# An antibody Fv against a Salipiger AsnC family protein, step by step

The antibody covered a patch of an AsnC family protein from Salipiger made up of two helices, neighboring loops and short stretches of strand. This surface mixed acidic side chains with exposed hydrophobic ones and with backbone groups available for hydrogen bonding.

Target sequence: MTTCVFVQIRCTPGTTYKVAEDIALKEIHSELYSTSGEWDLLVKLYIPDDADIGHYINENLADVKHIERTLTTLTFKAF

Starting heavy-chain and light-chain variable domains: VH: EVQLLESGGGLVQPGGSLRLSCAASGFSFGANPMSWVRQAPGKGLEWVSAIVWFTGTSYYADSVKGRFTISRDNSKNTLYLQMNSLRAEDTAVYYCAKKVQGRRYWGQGTLVTVSS VL: DIQMTQSPSSLSASVGDRVTITCRASQSIKSRLNWYQQKPGKAPKLLIYAAKSLSSGVPSRFSGSGSGTDFTLTISSLQPEDFATYYCQQGYDPENRTFGQGTKVEIK

Predicted complex (target, then binder):
């Protein structure tokens, strides 16, 4: 079983496409979007229920340069 | 529905050139890279090349670097692999592939035979 | 190059058996490991990505585990349609995304 998780990413100005490229090459995501407003990217992940969600995200994103901050949103139920 | 269709395979002499095409439909060209994977007859899978569609950044296996060029044409939704200086060891079925929304799609493959 | 070594190279099992295939990387690839299934005459099918994430439409009897250098694909209850060759692939090095040599699973 897996848990759907969204990660919003704020990138250093001018770097959004490079950050998106680095995430895309990892192929860990279900969906990846550029977004308007406070955040630059939105990542949809399916994480195995037996994984530590925080560690899973950090293990996969920690080496991506130019990320200023992230916001992780857990989901409980899809309608 | 996502569909990938390779073409351009054939028989070519060593030292020759061939261009493979992968016509794509059923998705917007998104974040996931497109790639070429080959399989020699009776052998395992070998990754060949990949391109990040939105930046054009390209990557190559050492065995093909300098001889093969991956590219794309956005207006035709088509991925290409230009293969130069072909060698007998390049003989394989060539697949194009892309992951879309958690599922990886493949073409049917196109056979390249490099032989005198 | 990051070498990917699969074990065993082949195995035979009965329907309903639990099957385990291992893949070892020559250096840490963190969790950047994919598992593929390939049936004769067909293109490969992605089963598992990011070591543990099930690809869309793949039955839940398939699972992946591991990180770093040692990885496992498990089929909890082998079905007749699971006769195939299985490949691991590292996606850590964007310049060379090497595959393992494959494991052929035969149904007794």
């Amino acid at each position: 079983m897996t848990t759907c998780v969204f990660v919003q990413i704020r990138c250093t100005p001018g770097t959004t496409y490079k950050v998106a490229e680095d995430i895309a090459l990892k192929e860990i995501h279900s969906e990846l979007y550029s977004t308007s407003g406070e955040w630059d990217l939105l990542v949809k992940l399916y994480i195995p229920d037996d994984a530590d969600i925080g560690h899973y995200i950090n293990e996969n994103l920690a080496d991506v340069k130019h990320i200023e901050r992230t916001l992780t949103t857990l989901t409980f139920k899809a309608f | 529905e996502v569909q990938l269709l390779e073409s351009g395979g054939g028989l070519v002499q060593p030292g020759g050139s061939l261009r493979l095409s992968c016509a794509a439909s059923g998705f917007s060209f998104g974040a996931n890279p497109m790639s070429w994977v080959r399989q020699a007859p009776g052998k395992g899978l070998e990754w060949v090349s990949a391109i990040v569609w939105f930046t054009g950044t390209s990557y190559y296996a050492d065995s093909v670097k300098g001889r093969f060029t991956i590219s794309r044409d956005n207006s035709k939704n088509t991925l290409y692999l230009q293969m130069n200086s072909l060698r007998a060891e390049d003989t394989a079925v060539y697949y194009c592939a892309k992951k879309v929304q958690g599922r990886r799609y493949w073409g049917q493959g196109t056979l390249v035979t490099v032989s005198s | 190059d990051i070498q990917m070594t699969q074990s065993p190279s082949s195995l035979s099992a009965s329907v309903g058996d639990r099957v385990t295939i291992t893949c070892r990387a020559s250096q840490s690839i963190k969790s950047r490991l994919n598992w593929y299934q390939q049936k004769p005459g067909k293109a490969p099918k992605l089963l598992i990505y990011a070591a543990k994430s099930l690809s869309s439409g793949v039955p839940s009897r398939f699972s992946g585990s591991g990180s770093g250098t040692d990885f496992t694909l498990t089929i909890s209850s082998l079905q007749p349609e699971d006769f195939a060759t299985y490949y691991c692939q590292q996606g850590y090095d964007p310049e060379n995304r090497t595959f393992g040599q494959g494991t052929k699973v035969e149904i007794k």

Residues are numbered sequentially along each chain, not by an antibody numbering scheme. Every structure and outcome here was computed, and none was measured. Each step was compared with the parent sequence, meaning the best design up to that point.

## Step 1: Heavy-chain P33F + F54N

Heavy-chain Pro33 lay against target Ala24, Leu25 and Glu27, and Phe54 against target Ala20 and Glu21. Our model estimated that P33F + F54N diminished binding, so the parent sequence stayed. Phe33 no longer reached Ala24, and Asn54 made no lasting contact. Poorer coverage of the target helix probably outweighed new packing elsewhere.

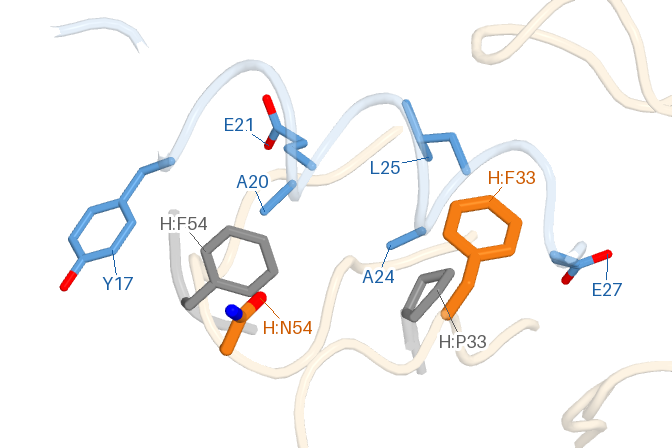
Heavy-chain P33F + F54N, with old side chains gray, new ones orange, and target residues including Ala20, Glu21, Ala24 and Leu25 blue. Here and below, any dashes link polar atoms that lie close in one sampled model; only those that persist from model to model count as bonds in the text.

## Step 2: Light-chain S53T + G91L

Light-chain Ser53 hydrogen-bonded to target Tyr56 and the Tyr46 backbone, while Gly91 only grazed target Leu25. For the S53T + G91L variant, predicted affinity rose, and both substitutions were kept. Thr53 lost the Tyr56 bond but retained the backbone bond and packed against Tyr46, while Leu91 reached target Glu27. Either larger side chain may have filled unused space.

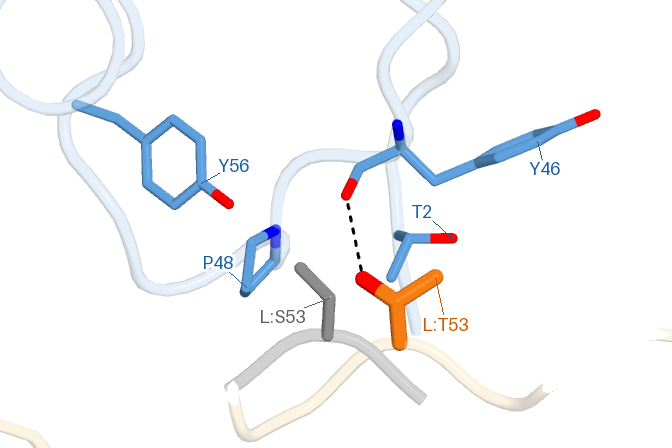
Light-chain S53T near target Tyr46, Pro48 and Tyr56.

## Step 3: Heavy-chain T57I + light-chain K52N

Heavy-chain Thr57 hydrogen-bonded to target Glu21, and light-chain Lys52 rested on target Pro48. The modeled complex suggested that T57I + K52N left binding about the same, and neither was adopted. Ile57 lost Glu21, while Asn52 still met Pro48. New bonds to Glu21 from the backbone of heavy-chain Phe54 and Thr55 may have compensated.

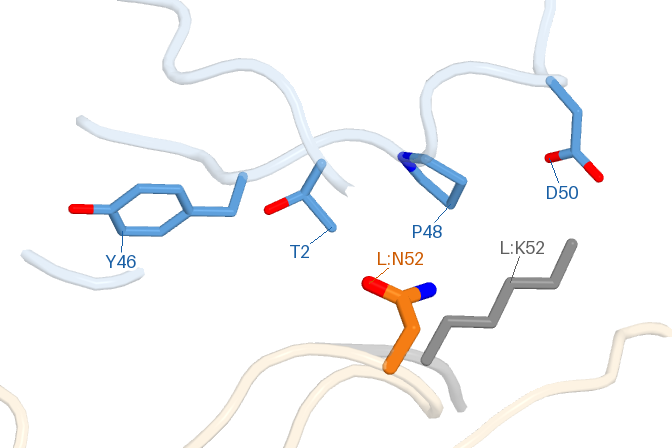
Light-chain K52N near target Tyr46, Pro48 and Asp50.

## Step 4: Heavy-chain P33F + light-chain K52D

In this parent sequence, heavy-chain Pro33 touched target Ala24, and light-chain Lys52 touched target Pro48. Under P33F + K52D, predicted binding was worse, and the pair was dropped. Asp52 kept Pro48, but Phe33 met target Glu27 instead of Ala24, and heavy-chain Lys99 lost its bond to the Glu27 backbone. Two setbacks cast suspicion on the bulky Phe33, although it was never tested alone.

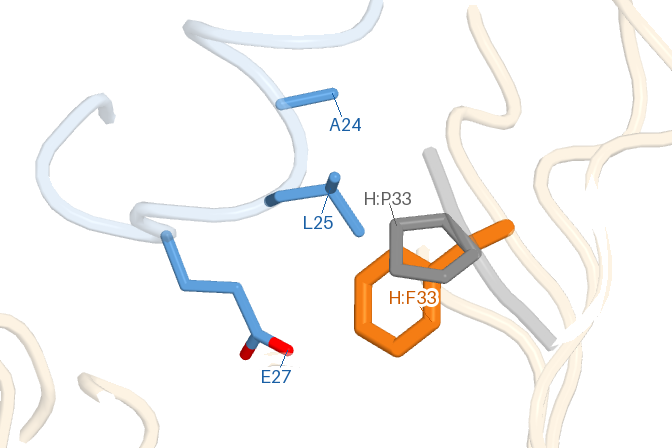
Heavy-chain P33F beside target Ala24, Leu25 and Glu27.

## Step 5: Heavy-chain Q101N + light-chain R32Y

Heavy-chain Gln101 skimmed target Ser30. Light-chain Arg32 lay against target Lys26 and bonded to the Asn60 backbone. Placed in the parent sequence, Q101N + R32Y shifted predicted binding favorably and was carried forward.

Asn101 remained peripheral. Tyr32 kept the backbone bond and packed against target Lys26, Ile28 and Asn60, while light-chain Lys30 gained a salt bridge to target Asp63. Replacing a positive charge beside Lys26 with a neutral ring plausibly relieved repulsion and improved the fit.

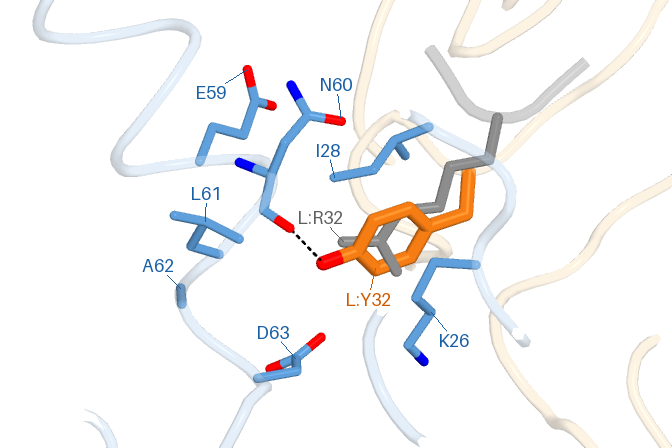
Light-chain R32Y among target Lys26, Ile28, Asn60 and Asp63.

## Step 6: Heavy-chain Y59E + G102A

Heavy-chain Tyr59 bonded to target Glu21 and covered Leu25, whereas Gly102 hardly reached target Ser30. Our model estimated that Y59E + G102A weakened binding, and the parent sequence stood. Ala102 remained marginal, and Glu59 had no stable partner. The likely cost was exchanging a well-placed ring for a negative charge near Glu21.

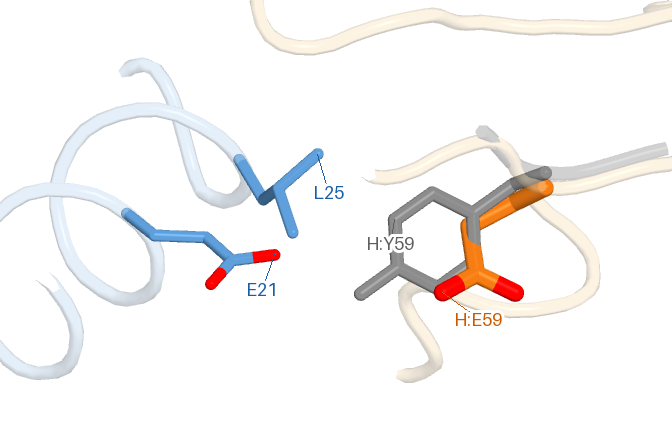
Heavy-chain Y59E beside target Glu21 and Leu25.

## Step 7: Heavy-chain T55Y

Heavy-chain Thr55 made only glancing contact with target Glu21. For the T55Y variant, predicted affinity stayed roughly level, so threonine remained. Tyr55 packed against target Tyr17, Lys18 and Glu21 and bonded to Glu21 through its own backbone, but heavy-chain Thr57 lost its hold on that glutamate. The gains and losses apparently canceled.

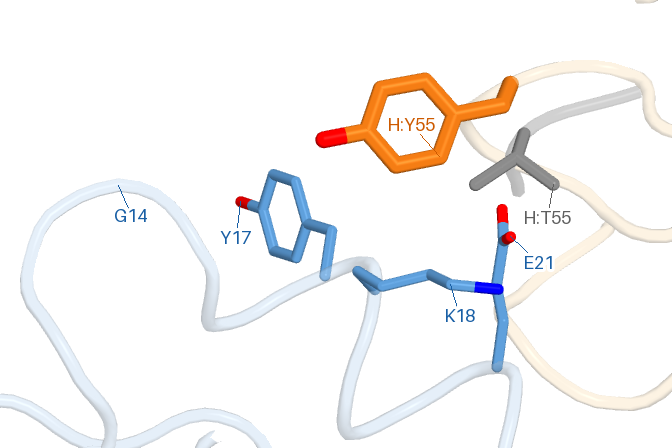
Heavy-chain T55Y near target Tyr17, Lys18 and Glu21.

## Step 8: Heavy-chain V52G

Heavy-chain Val52 sat against target Glu21 and Leu25. The modeled complex suggested that V52G loosened binding greatly, and valine was retained. Gly52 scarcely reached either residue. Although heavy-chain Trp53 gained contacts, heavy-chain Asn32 and Thr57 lost their bonds to target His29 and Glu21, respectively. Valine probably both filled space and steadied the surrounding loops, which flexible glycine could not do.

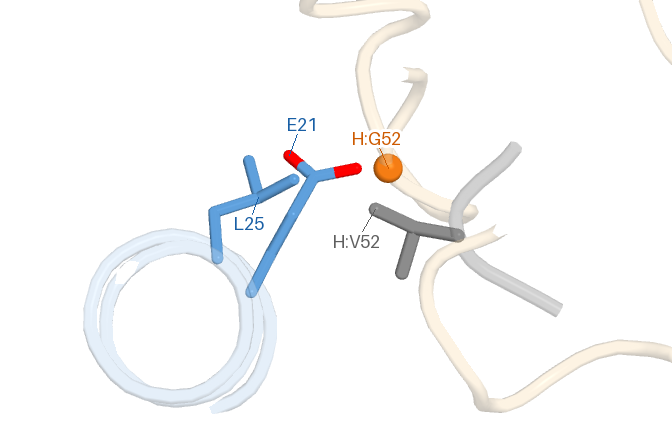
Heavy-chain V52G facing target Glu21 and Leu25.

## Step 9: Heavy-chain K99R + light-chain K52L

Heavy-chain Lys99 bonded to the target backbone at Glu27 and His29, and light-chain Lys52 touched target Pro48. Introduced into the parent sequence, K99R + K52L shifted computed binding favorably, and both were kept.

Arg99 preserved the backbone bonds and added packing and a salt bridge with Glu27, which also gained a bond from light-chain Asn34. Leu52 spanned target Pro48 and Tyr56. Arginine's broad hydrogen-bonding group and leucine's hydrophobic surface could each have helped.

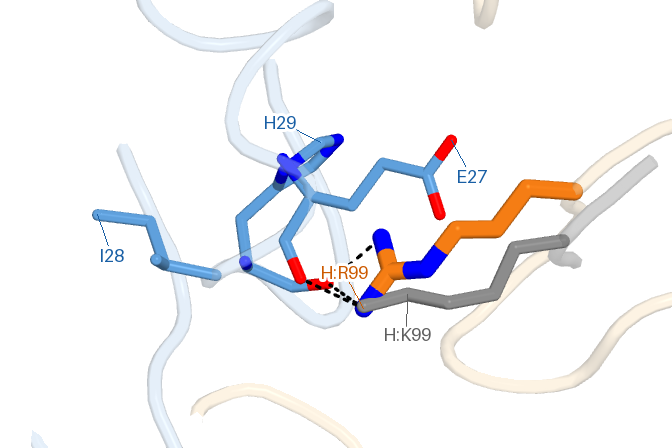
Heavy-chain K99R beside target Glu27, Ile28 and His29.

## Step 10: Light-chain L91P + Y92L

Light-chain Leu91 contacted target Glu27, and Tyr92 contacted target Asp63. Under L91P + Y92L, predicted binding was essentially unaffected, and the parent sequence stayed. Pro91 reached both target Lys26 and Glu27, but Leu92 only brushed the target and heavy-chain Arg99 lost its salt bridge. This may have been an even trade.

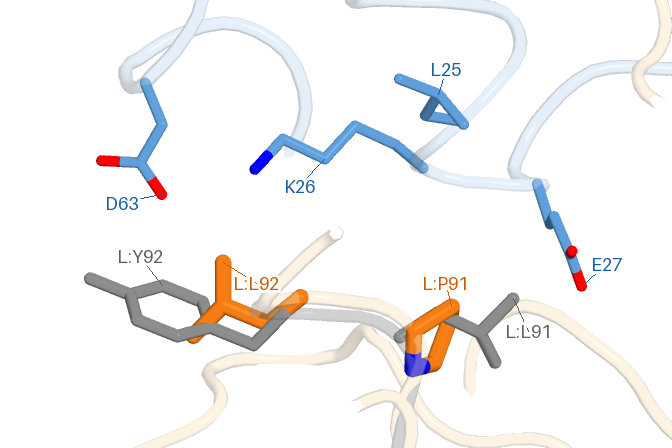
Light-chain L91P + Y92L near target Lys26, Glu27 and Asp63.

## Step 11: Light-chain K30Y

Light-chain Lys30 formed a salt bridge with target Asp63. Our model estimated that K30Y boosted binding, and it joined the parent sequence. Tyr30 lay across target Glu59, Ala62 and Asp63, while light-chain Tyr32 gained contacts with Asp63 and light-chain Leu91 with target Lys26. Here a single substitution earned the credit. Salt bridges exposed to water often contribute little, so broad ring packing was probably worth more.

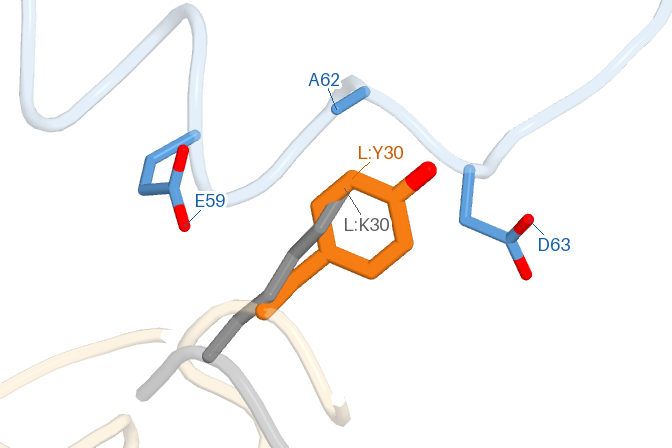
Light-chain K30Y beside target Glu59, Ala62 and Asp63.

## Step 12: Heavy-chain R99W + light-chain Y92S

Heavy-chain Arg99 bonded to the target backbone at Glu27 and His29, and light-chain Tyr92 leaned on target Asp63. For the R99W + Y92S variant, computed affinity fell, and neither was kept. Trp99 touched both loop residues but bonded only to His29, and light-chain Asn34 lost its Glu27 bond. Ser92 exchanged Asp63 packing for a backbone bond to target Lys26. The thinner polar network around Glu27 was a likely cause.

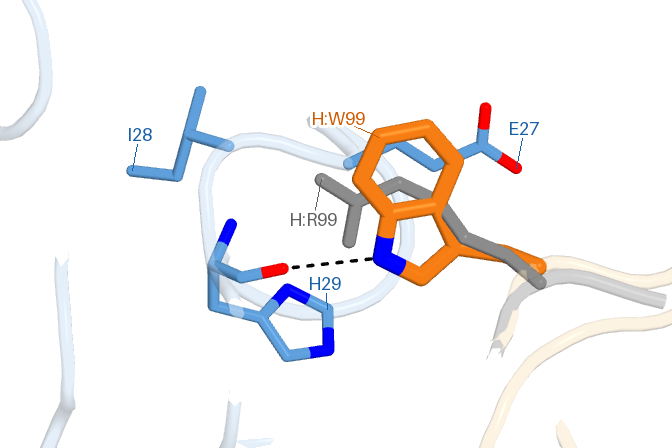
Heavy-chain R99W near target Glu27, Ile28 and His29.

## Step 13: Heavy-chain R99M + N101Y

Heavy-chain Arg99 held the same target loop, while Asn101 lightly touched target Ser30 and Glu31. The modeled complex suggested that R99M + N101Y loosened binding, so both were discarded. Tyr101 packed against Glu31, but Met99 lost the backbone bonds, and light-chain Asn34 again let go of target Glu27. Methionine's side chain cannot donate hydrogen bonds, which this site seemed to need.

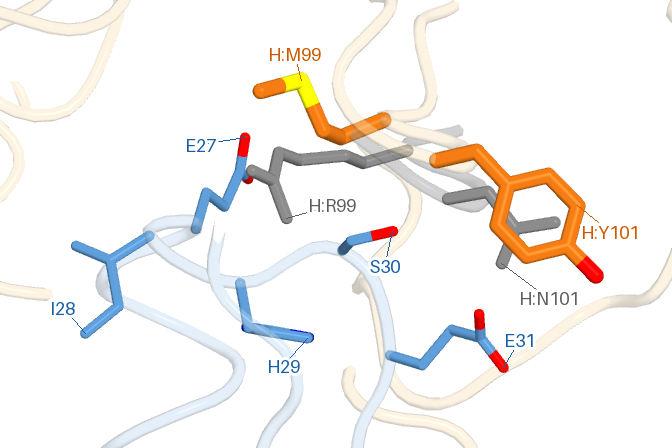
Heavy-chain R99M + N101Y along target residues Glu27 to Glu31.

## Step 14: Heavy-chain R104G + light-chain Y32G

Heavy-chain Arg104 formed a salt bridge with target Glu27, and light-chain Tyr32 nestled among target Lys26, Ile28, Asn60 and Asp63. Placed in the parent sequence, R104G + Y32G shifted predicted binding unfavorably and was set aside. The glycines surrendered nearly all those contacts, and light-chain Tyr30 lost target Ala62. Either missing side chain could explain the decline.

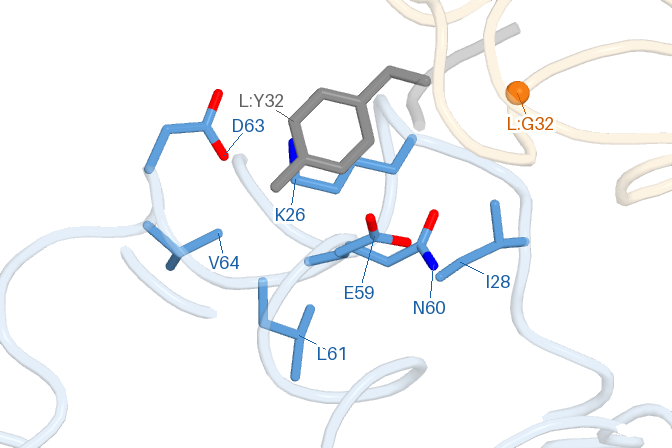
Light-chain Y32G among target Lys26, Ile28, Asn60 and Asp63.

## Step 15: Heavy-chain G30D + R104K + light-chain Y92L

Heavy-chain Gly30 had no regular target partner, heavy-chain Arg104 paired with target Glu27, and light-chain Tyr92 touched target Asp63. Under G30D + R104K + Y92L, predicted binding was better, and all were adopted.

Asp30 stayed off the target, and Lys104 preserved the salt bridge. Leu92 packed against Asp63 and bonded through its backbone to target Lys26. Light-chain Tyr32 and Ala50 gained bonds to target Ala62 and Tyr56, respectively. The light chain may have settled more closely, but the contacts did not reveal which substitution mattered.

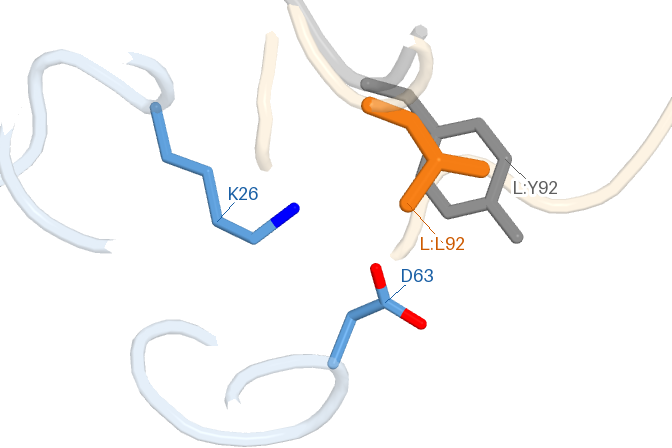
Light-chain Y92L near target Lys26 and Asp63.

## Step 16: Light-chain N34R + Y49W + L92R

Light-chain Asn34 bonded to target Glu27, Tyr49 covered target Ile28, and Leu92 met target Lys26 and Asp63. Our model estimated that N34R + Y49W + L92R diminished binding, and the parent sequence stood.

Arg34 and Arg92 formed salt bridges with Glu27 and Asp63, respectively, and Trp49 extended to target His29 and Ser30, while heavy-chain Arg99 lost a bond to His29. These mostly added contacts did not explain the result. Crowding or the cost of burying charge may have contributed.

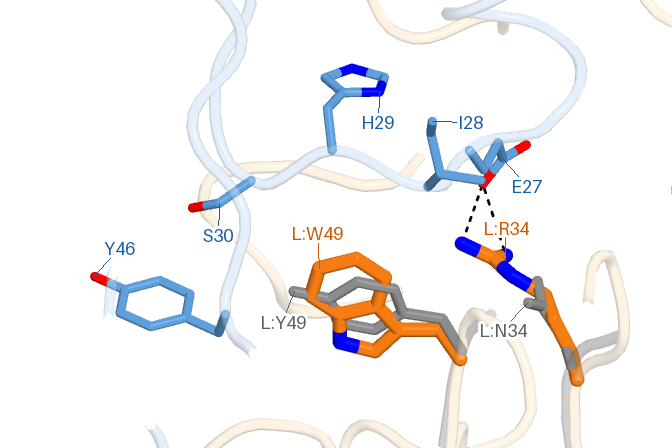
Light-chain N34R + Y49W near target Glu27, Ile28, His29 and Ser30.

## The final design

The best design came from step 15 and was predicted to bind far better than the start, with a confidently modeled interface. It carried heavy-chain G30D + K99R + Q101N + R104K and light-chain K30Y + R32Y + K52L + S53T + G91L + Y92L.

Final sequences: VH: EVQLLESGGGLVQPGGSLRLSCAASGFSFDANPMSWVRQAPGKGLEWVSAIVWFTGTSYYADSVKGRFTISRDNSKNTLYLQMNSLRAEDTAVYYCAKRVNGRKYWGQGTLVTVSS VL: DIQMTQSPSSLSASVGDRVTITCRASQSIYSYLNWYQQKPGKAPKLLIYAALTLSSGVPSRFSGSGSGTDFTLTISSLQPEDFATYYCQQLLDPENRTFGQGTKVEIK

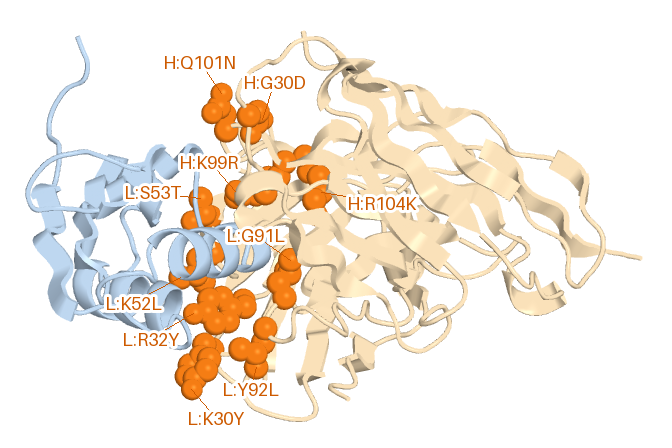
The whole final complex, with the target pale blue, the binder pale orange and side chains that differ from the start as orange spheres.

## What this target wants from a binder

Along the target helix bearing Glu21 and Leu25, the predictions favored keeping the original heavy-chain packing. The clearest evidence was for Val52, with Pro33, Phe54 and Tyr59 supported by paired substitutions.

Around target Glu27 and His29, they favored positive charges and hydrogen-bond donors: arginine at heavy-chain 99, lysine or arginine at heavy-chain 104, and light-chain Asn34. Light-chain Arg97 also paired with Glu27 but was never varied.

Over target Lys26, Ile28 and Glu59 to Asp63, they favored tyrosines at light-chain 30 and 32 over positive side chains. Leucines at light-chain 52, 91 and 92 and threonine at 53 supplied further packing, although each arrived with other substitutions.

The predictions argued against glycine at well-packed positions and, less directly, against a bulky ring at heavy-chain 33, like charges near target Glu21 or Lys26, and hydrophobic replacements for heavy-chain Arg99. Extra salt bridges alone were no reliable guide to better predicted binding.